Engineer: The target is an HTH domain-containing protein from a Candidatus Aenigmatarchaeota archaeon.

Target sequence: MKNNFRERILELLKSRPDGLTILDISIQLRANRNTITKYIYELSGAGVINQRRIGVAKLCSLSKYARRDK

Starting nanobody, numbered sequentially: QVQLQESGGGLVQAGGSLRLSCAASGRTDSIKVMAWFRQTPGKEREFVAAIIFRLGLTLYADSVKGRLTISRGNAKNTVSLQMNVLKPDDTAVYYCAAGSRLSDPNFKYWGQGTQVTVSS

A model of the two together, with the target as the first chain:
Amino acid sequence: MKNNFRERILELLKSRPDGLTILDISIQLRANRNTITKYIYELSGAGVINQRRIGVAKLCSLSKYARRDK
Amino acid sequence: QVQLQESGGGLVQAGGSLRLSCAASGRTDSIKVMAWFRQTPGKEREFVAAIIFRLGLTLYADSVKGRLTISRGNAKNTVSLQMNVLKPDDTAVYYCAAGSRLSDPNFKYWGQGTQVTVSS
């Protein structure tokens, strides 16, 4: 894919096993929040990313098989 | 309602190559992800690689990165696993799996497996 946002999101979440919010991800990647939200929905739907609510936060993290970095 | 058939296994010398194929047949509309797993006797089944069709996204276990490549096959609902620079440790039964999402509960369909043996 042309802009590599999927790859960049996966790489970032690999380094953060406890998870990040969509806002955190957008800040870290210096990307528009709506753009990140779109990719998170795609990746979550495919089972690559899990989203879980902890308190008021909704954290994104890699699923079991996506945590592999190589 | 979905059948998976692996092919391409065999005996190969260390450093050699093999190409495995897996074809899905039946009611394949729900198949969004296909994957390869492998198992040696006495060990738990190990994830090898997966492809998510809609995203074109491929994922690999650390132990195989750079040597094994998953890709779509020529036919619909077919995937291949190109295996290069094979090592004796790659000896295993290789299983194709398919499902709707990249997760254990959603890998509903499994092939019978194909043996890969790498001699030193």

Analyst: Nothing here is measured; all structures and binding effects are computed predictions.

Engineer: The binder's Asp104, in CDR3, forms a salt bridge with target Lys64, and both hydrogen-bonds to and rests against target Tyr65. Is Asp104Val predicted to compromise recognition?

Analyst: Yes, predicted recognition suffers. Valine keeps the packing on Tyr65 but can form neither polar interaction, which probably explains the loss.

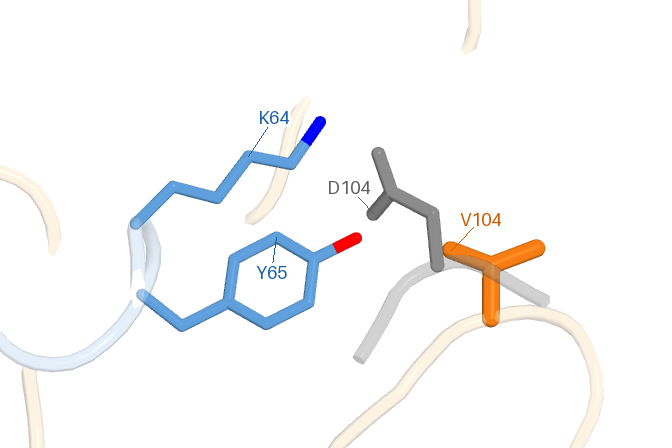
Asp104Val beside target Lys64 and Tyr65, with the old side chain gray, the new one orange and target residues blue. These views use one predicted model apiece and draw its polar contacts as dashes; only those that persist from model to model count as bonds in the text.

Engineer: Our Arg101, also in CDR3, hydrogen-bonds to the backbone of target Ser44 and Gly45. Should Arg101Lys bind worse than the best design so far?

Analyst: No, it is predicted to bind better, so it carries forward. Lysine gives up those bonds and lies against target Ala46 and Gly47. Its slimmer tip may fit this helix end more comfortably.

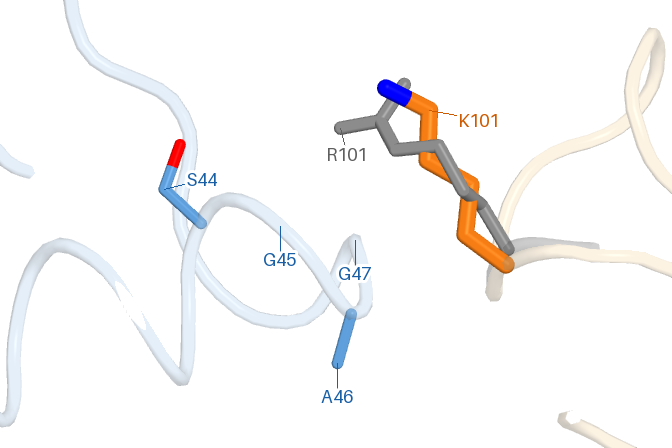
Arg101Lys with target Ser44, Gly45, Ala46 and Gly47.

Engineer: Back at the binder's Asp104, which holds target Lys64 and Tyr65, is predicted binding preserved with Asp104Pro?

Analyst: No, it's reduced. Like valine, proline retains only the packing against Tyr65, again suggesting that the polar interactions matter.

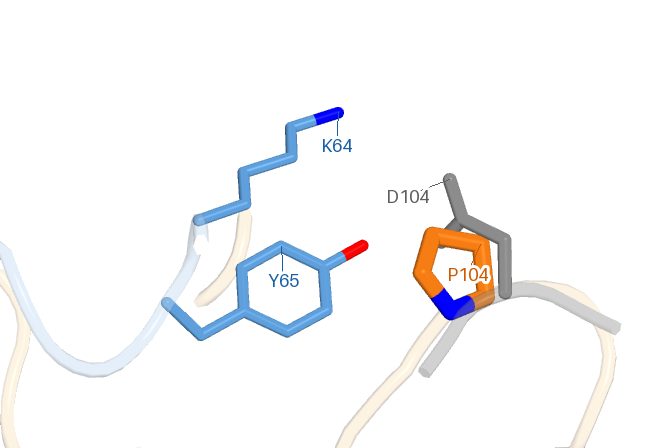
Asp104Pro with target Lys64 and Tyr65.

Engineer: In CDR2, our Leu57 sits against target Leu10 and Val48. Does Leu57Phe compromise recognition in the model?

Analyst: Yes, severely. Phenylalanine touches Leu10 but loses Val48. Both side chains are hydrophobic, so the trouble is probably the ring's size or shape.

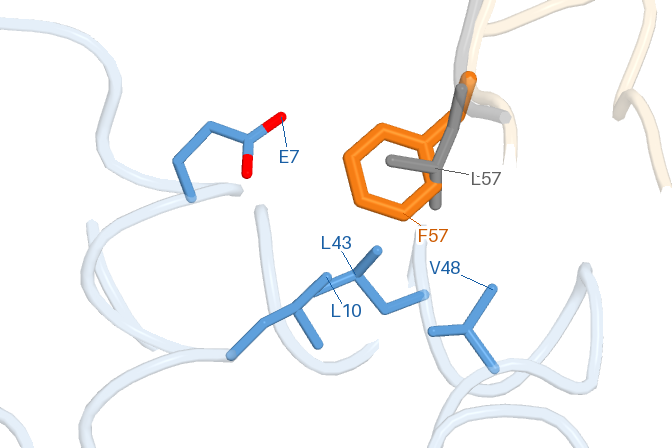
Leu57Phe with target Glu7, Leu10, Leu43 and Val48.

Engineer: Neither Gly56 in our CDR2 nor Ser103 in CDR3 has a lasting target contact. Should we expect weaker binding from Gly56Asp together with Ser103Arg?

Analyst: No, predicted binding improves, and both replacements stay. Arg103 lies against target Gly47 and hydrogen-bonds to Asn50, while Asp56 still has no stable contact. Our Leu55 gains a backbone hydrogen bond to target Arg6, and our Lys101 leaves Gly47. Arginine's reach plausibly helps, but the two replacements can't be credited separately.

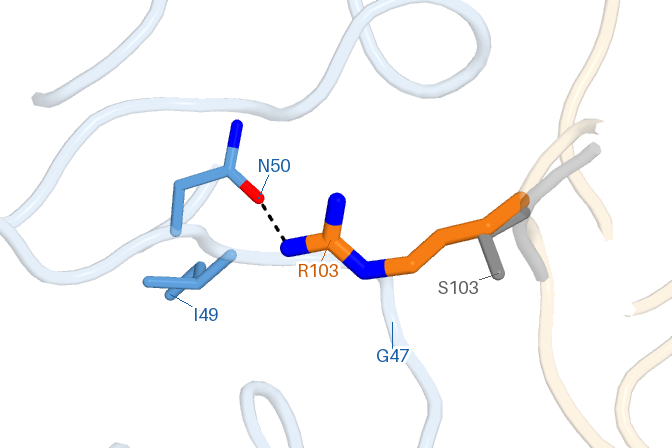
Ser103Arg with target Gly47, Ile49 and Asn50.

Engineer: With our Arg103 now on target Gly47 and Asn50, does the model preserve binding in the Arg103Pro variant?

Analyst: No, it falls sharply. Proline touches target Tyr65 instead, our Asp104 loses both its contacts with that tyrosine, and our Leu55 loses its bond to Arg6. The rigid ring probably distorts CDR3, besides removing arginine's contacts.

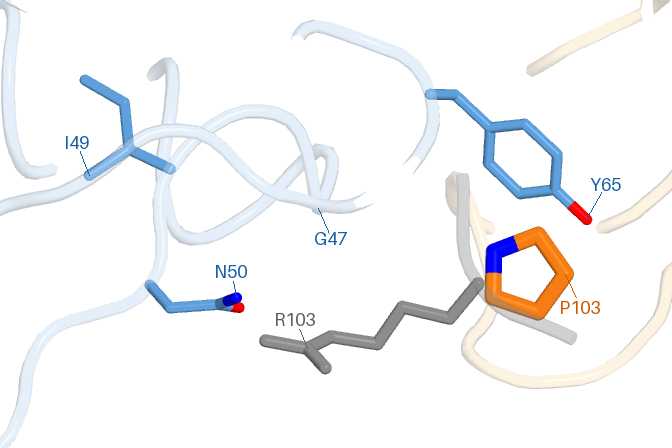
Arg103Pro with target Gly47, Ile49, Asn50 and Tyr65.

Engineer: The binder's Ile52, in CDR2, rests on target Ala46. Would Ile52Pro harm predicted recognition?

Analyst: Yes, greatly. Proline only grazes target Ala46 and Val48, and our Leu55 loses its bond to Arg6. A constrained backbone here may misplace the rest of CDR2.

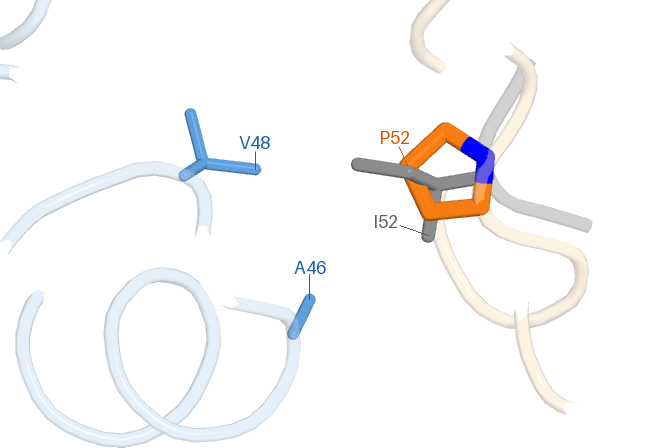
Ile52Pro with target Ala46 and Val48.

Engineer: Our Leu57 covers target Leu10 and Val48. In deciding what to keep, should we expect Leu57Asp to bind worse than the best design so far?

Analyst: Yes, far worse by prediction. The binder adopts a different pose, with Asp57 hydrogen-bonded to target Asn34. Burying a charge against the original hydrophobic patch is probably too costly.

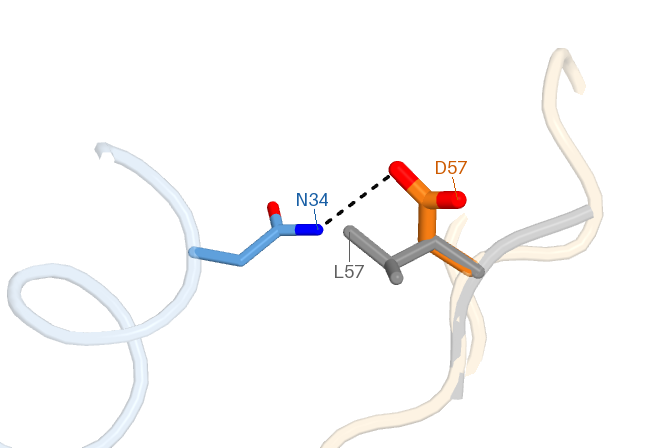
Leu57Asp with target Asn34, the old binder superimposed on the new pose.

Engineer: Our Leu102, in CDR3, makes a backbone-to-backbone hydrogen bond with target Ala46 and nestles against Val48 and Tyr65. Is binding expected to hold up with Leu102Tyr?

Analyst: No, it drops steeply in the model. Tyrosine keeps those contacts and adds target Gly47, but the pose shifts, with our Leu57 leaving Val48 and our Leu59 leaving target Ala66. This largely nonpolar spot may not accommodate a ring carrying a hydroxyl.

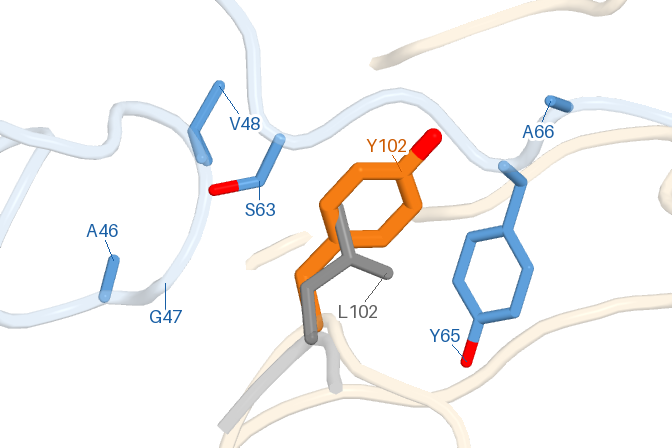
Leu102Tyr with target Ala46, Gly47, Val48, Tyr65 and Ala66.

Engineer: Does Leu102Ile, replacing that same leucine on target Ala46, Val48 and Tyr65, compromise modelled recognition?

Analyst: Yes, it does. Isoleucine keeps the contacts and adds Gly47, but two hydrogen bonds disappear: our Leu55 to target Arg6, and our Arg103 to target Asn50. Branching close to the backbone may nudge the loop out of place.

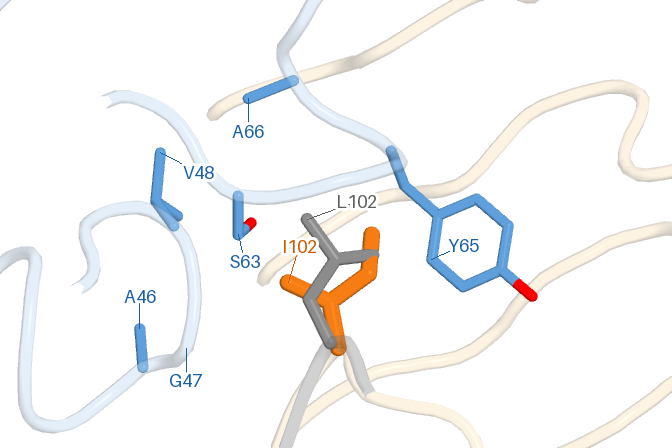
Leu102Ile with target Ala46, Gly47, Val48, Tyr65 and Ala66.

Engineer: Should Leu102Pro bind worse than our leucine, with its backbone bond to target Ala46 and its packing on Val48 and Tyr65?

Analyst: Yes, the prediction is much worse. Proline touches only target Gly47, and lacks the amide hydrogen that probably supports the Ala46 bond. Our Ile52 gains contact with Val48, but the bonds to target Arg6 and Asn50 are lost.

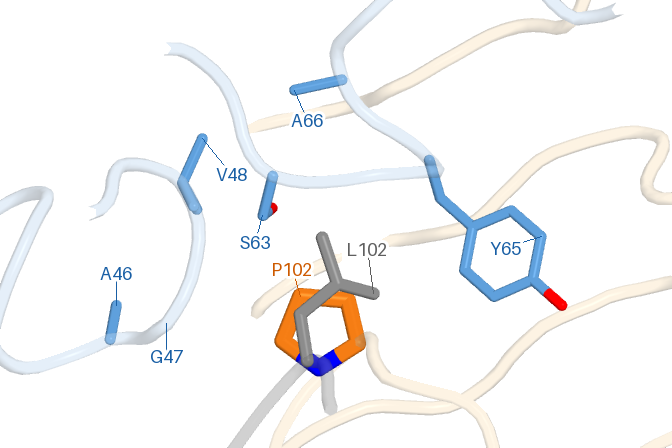
Leu102Pro with target Ala46, Gly47, Val48, Tyr65 and Ala66.

Engineer: Our Asp104 pairs with target Lys64 and bonds to Tyr65. Does Asp104Gln preserve predicted binding?

Analyst: No, it's weaker. Glutamine hydrogen-bonds to both and still lies against Tyr65, but the salt bridge is gone. Our Leu57 and Leu59 also leave target Val48 and Ala66, respectively. Valine, proline and glutamine all lack the negative charge, which appears to be what counts.

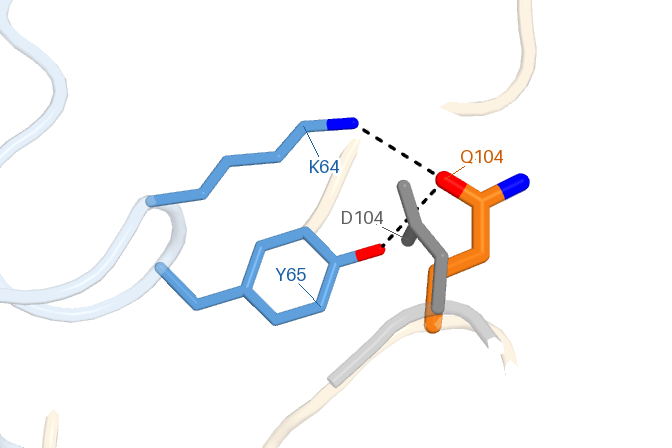
Asp104Gln with target Lys64 and Tyr65.

Engineer: Returning to our Leu102, against target Ala46, Val48 and Tyr65, is Leu102Gln predicted to impair recognition?

Analyst: Yes, badly. No reliable pose emerges, so there are no new contacts to interpret. A polar amide is presumably a poor match for this hydrophobic surface.

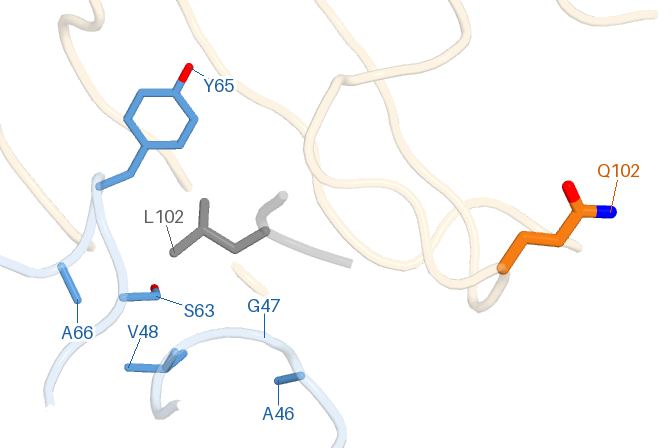
Leu102Gln superimposed on the earlier design's pose, with target Ala46, Val48, Tyr65 and Ala66.

Engineer: Our Leu55, in CDR2, touches target Arg6 and Glu42, with a backbone bond to Arg6. Our Arg103 contacts target Gly47 and Asn50. Should Leu55Arg with Arg103Val bind worse than the best design so far?

Analyst: Yes, far worse in the model, which finds no dependable pose. Arg55 might repel target Arg6, and valine cannot make the side-chain bond to Asn50, but either replacement or both could be responsible.

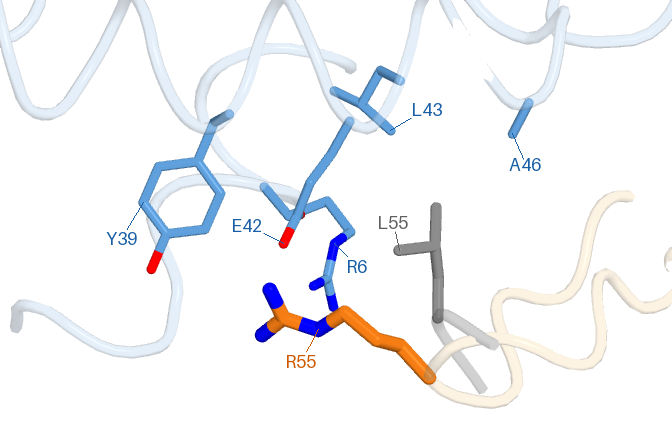
Leu55Arg superimposed on the earlier design's pose, with target Arg6, Tyr39, Glu42, Leu43 and Ala46.

Engineer: The binder's Arg54, in CDR2, only brushes target Glu42. Is predicted binding maintained with Arg54Pro?

Analyst: No, it is greatly reduced, and the pose becomes uncertain. So slight a contact doesn't explain that. Proline may disrupt the turn that presents our Leu55 and Leu57.

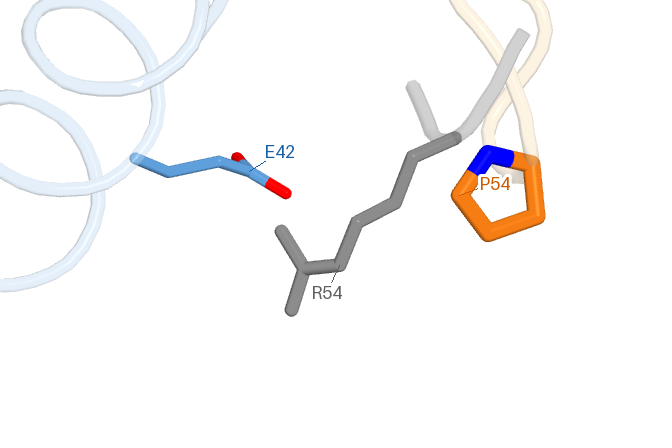
Arg54Pro with target Glu42.

Engineer: Our Leu102 bonds to the backbone of target Ala46 and meets Val48 and Tyr65. Does Leu102Phe compromise recognition in the prediction?

Analyst: No, predicted recognition improves, and this becomes the best design so far. Phenylalanine keeps all three contacts and reaches target Ala66. The binder's framework Lys65 gains a salt bridge with target Glu11, although our Leu57 leaves Val48 and our Leu59 leaves Ala66. The ring probably fills the site better than leucine. Tyrosine loses those same two contacts, so its poor showing more likely comes from its hydroxyl.

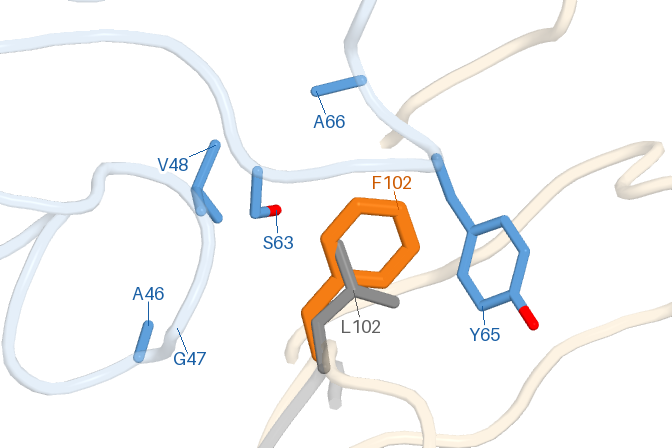
Leu102Phe with target Ala46, Gly47, Val48, Tyr65 and Ala66.

Engineer: Our Ile52 still rests on target Ala46. Should we expect Ile52Val to bind worse?

Analyst: No, predicted binding is about the same, and isoleucine stays. Valine, like proline, only skims target Ala46 and Val48. That suggests proline's penalty comes mainly from its backbone rather than from lighter packing.

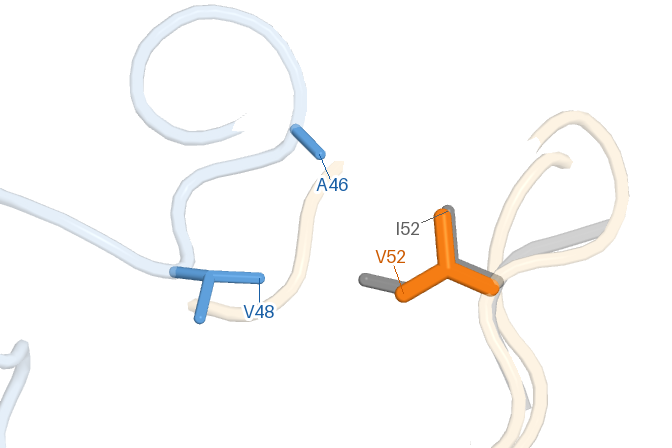
Ile52Val with target Ala46 and Val48.

Engineer: Which design comes out best overall?

Analyst: The one carrying Gly56Asp, Arg101Lys, Leu102Phe and Ser103Arg. It is predicted to bind far better than the start, with a confidently modelled interface.

Its sequence: QVQLQESGGGLVQAGGSLRLSCAASGRTDSIKVMAWFRQTPGKEREFVAAIIFRLDLTLYADSVKGRLTISRGNAKNTVSLQMNVLKPDDTAVYYCAAGSKFRDPNFKYWGQGTQVTVSS

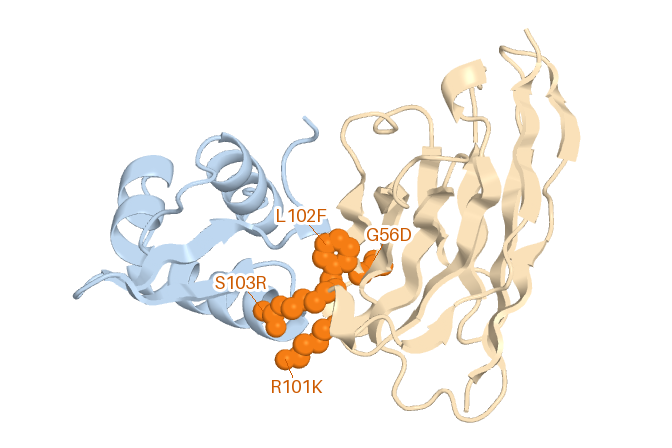
The whole final complex, with the target pale blue, the binder pale orange and side chains that differ from the start as orange spheres.

Engineer: What does this target want from a binder?

Analyst: The predictions favor a hydrophobic center at binder position 102, preferably phenylalanine, against target Val48, Tyr65 and Ala66, with its backbone bonded to Ala46. Around it they favor aspartate at 104 for target Lys64 and Tyr65, and lysine over arginine at 101, beside Ala46. Arginine at 103 reaches target Asn50, though its gain comes paired with Asp56.

In CDR2, they favor leucine at 57 against target Leu10, and isoleucine or valine at 52 near Ala46. Our Leu55 contacts target Arg6 and Glu42, but is never replaced alone. The binder's Phe37, Phe47 and Phe107 also surround target Tyr65, while its Asp62 and Lys65 pair with target Lys14 and Glu11; no round tests those positions.

The predictions disfavor proline at binder positions 52, 54, 102, 103 and 104, phenylalanine or aspartate at 57, tyrosine, glutamine or isoleucine at 102, and losing the negative charge at 104.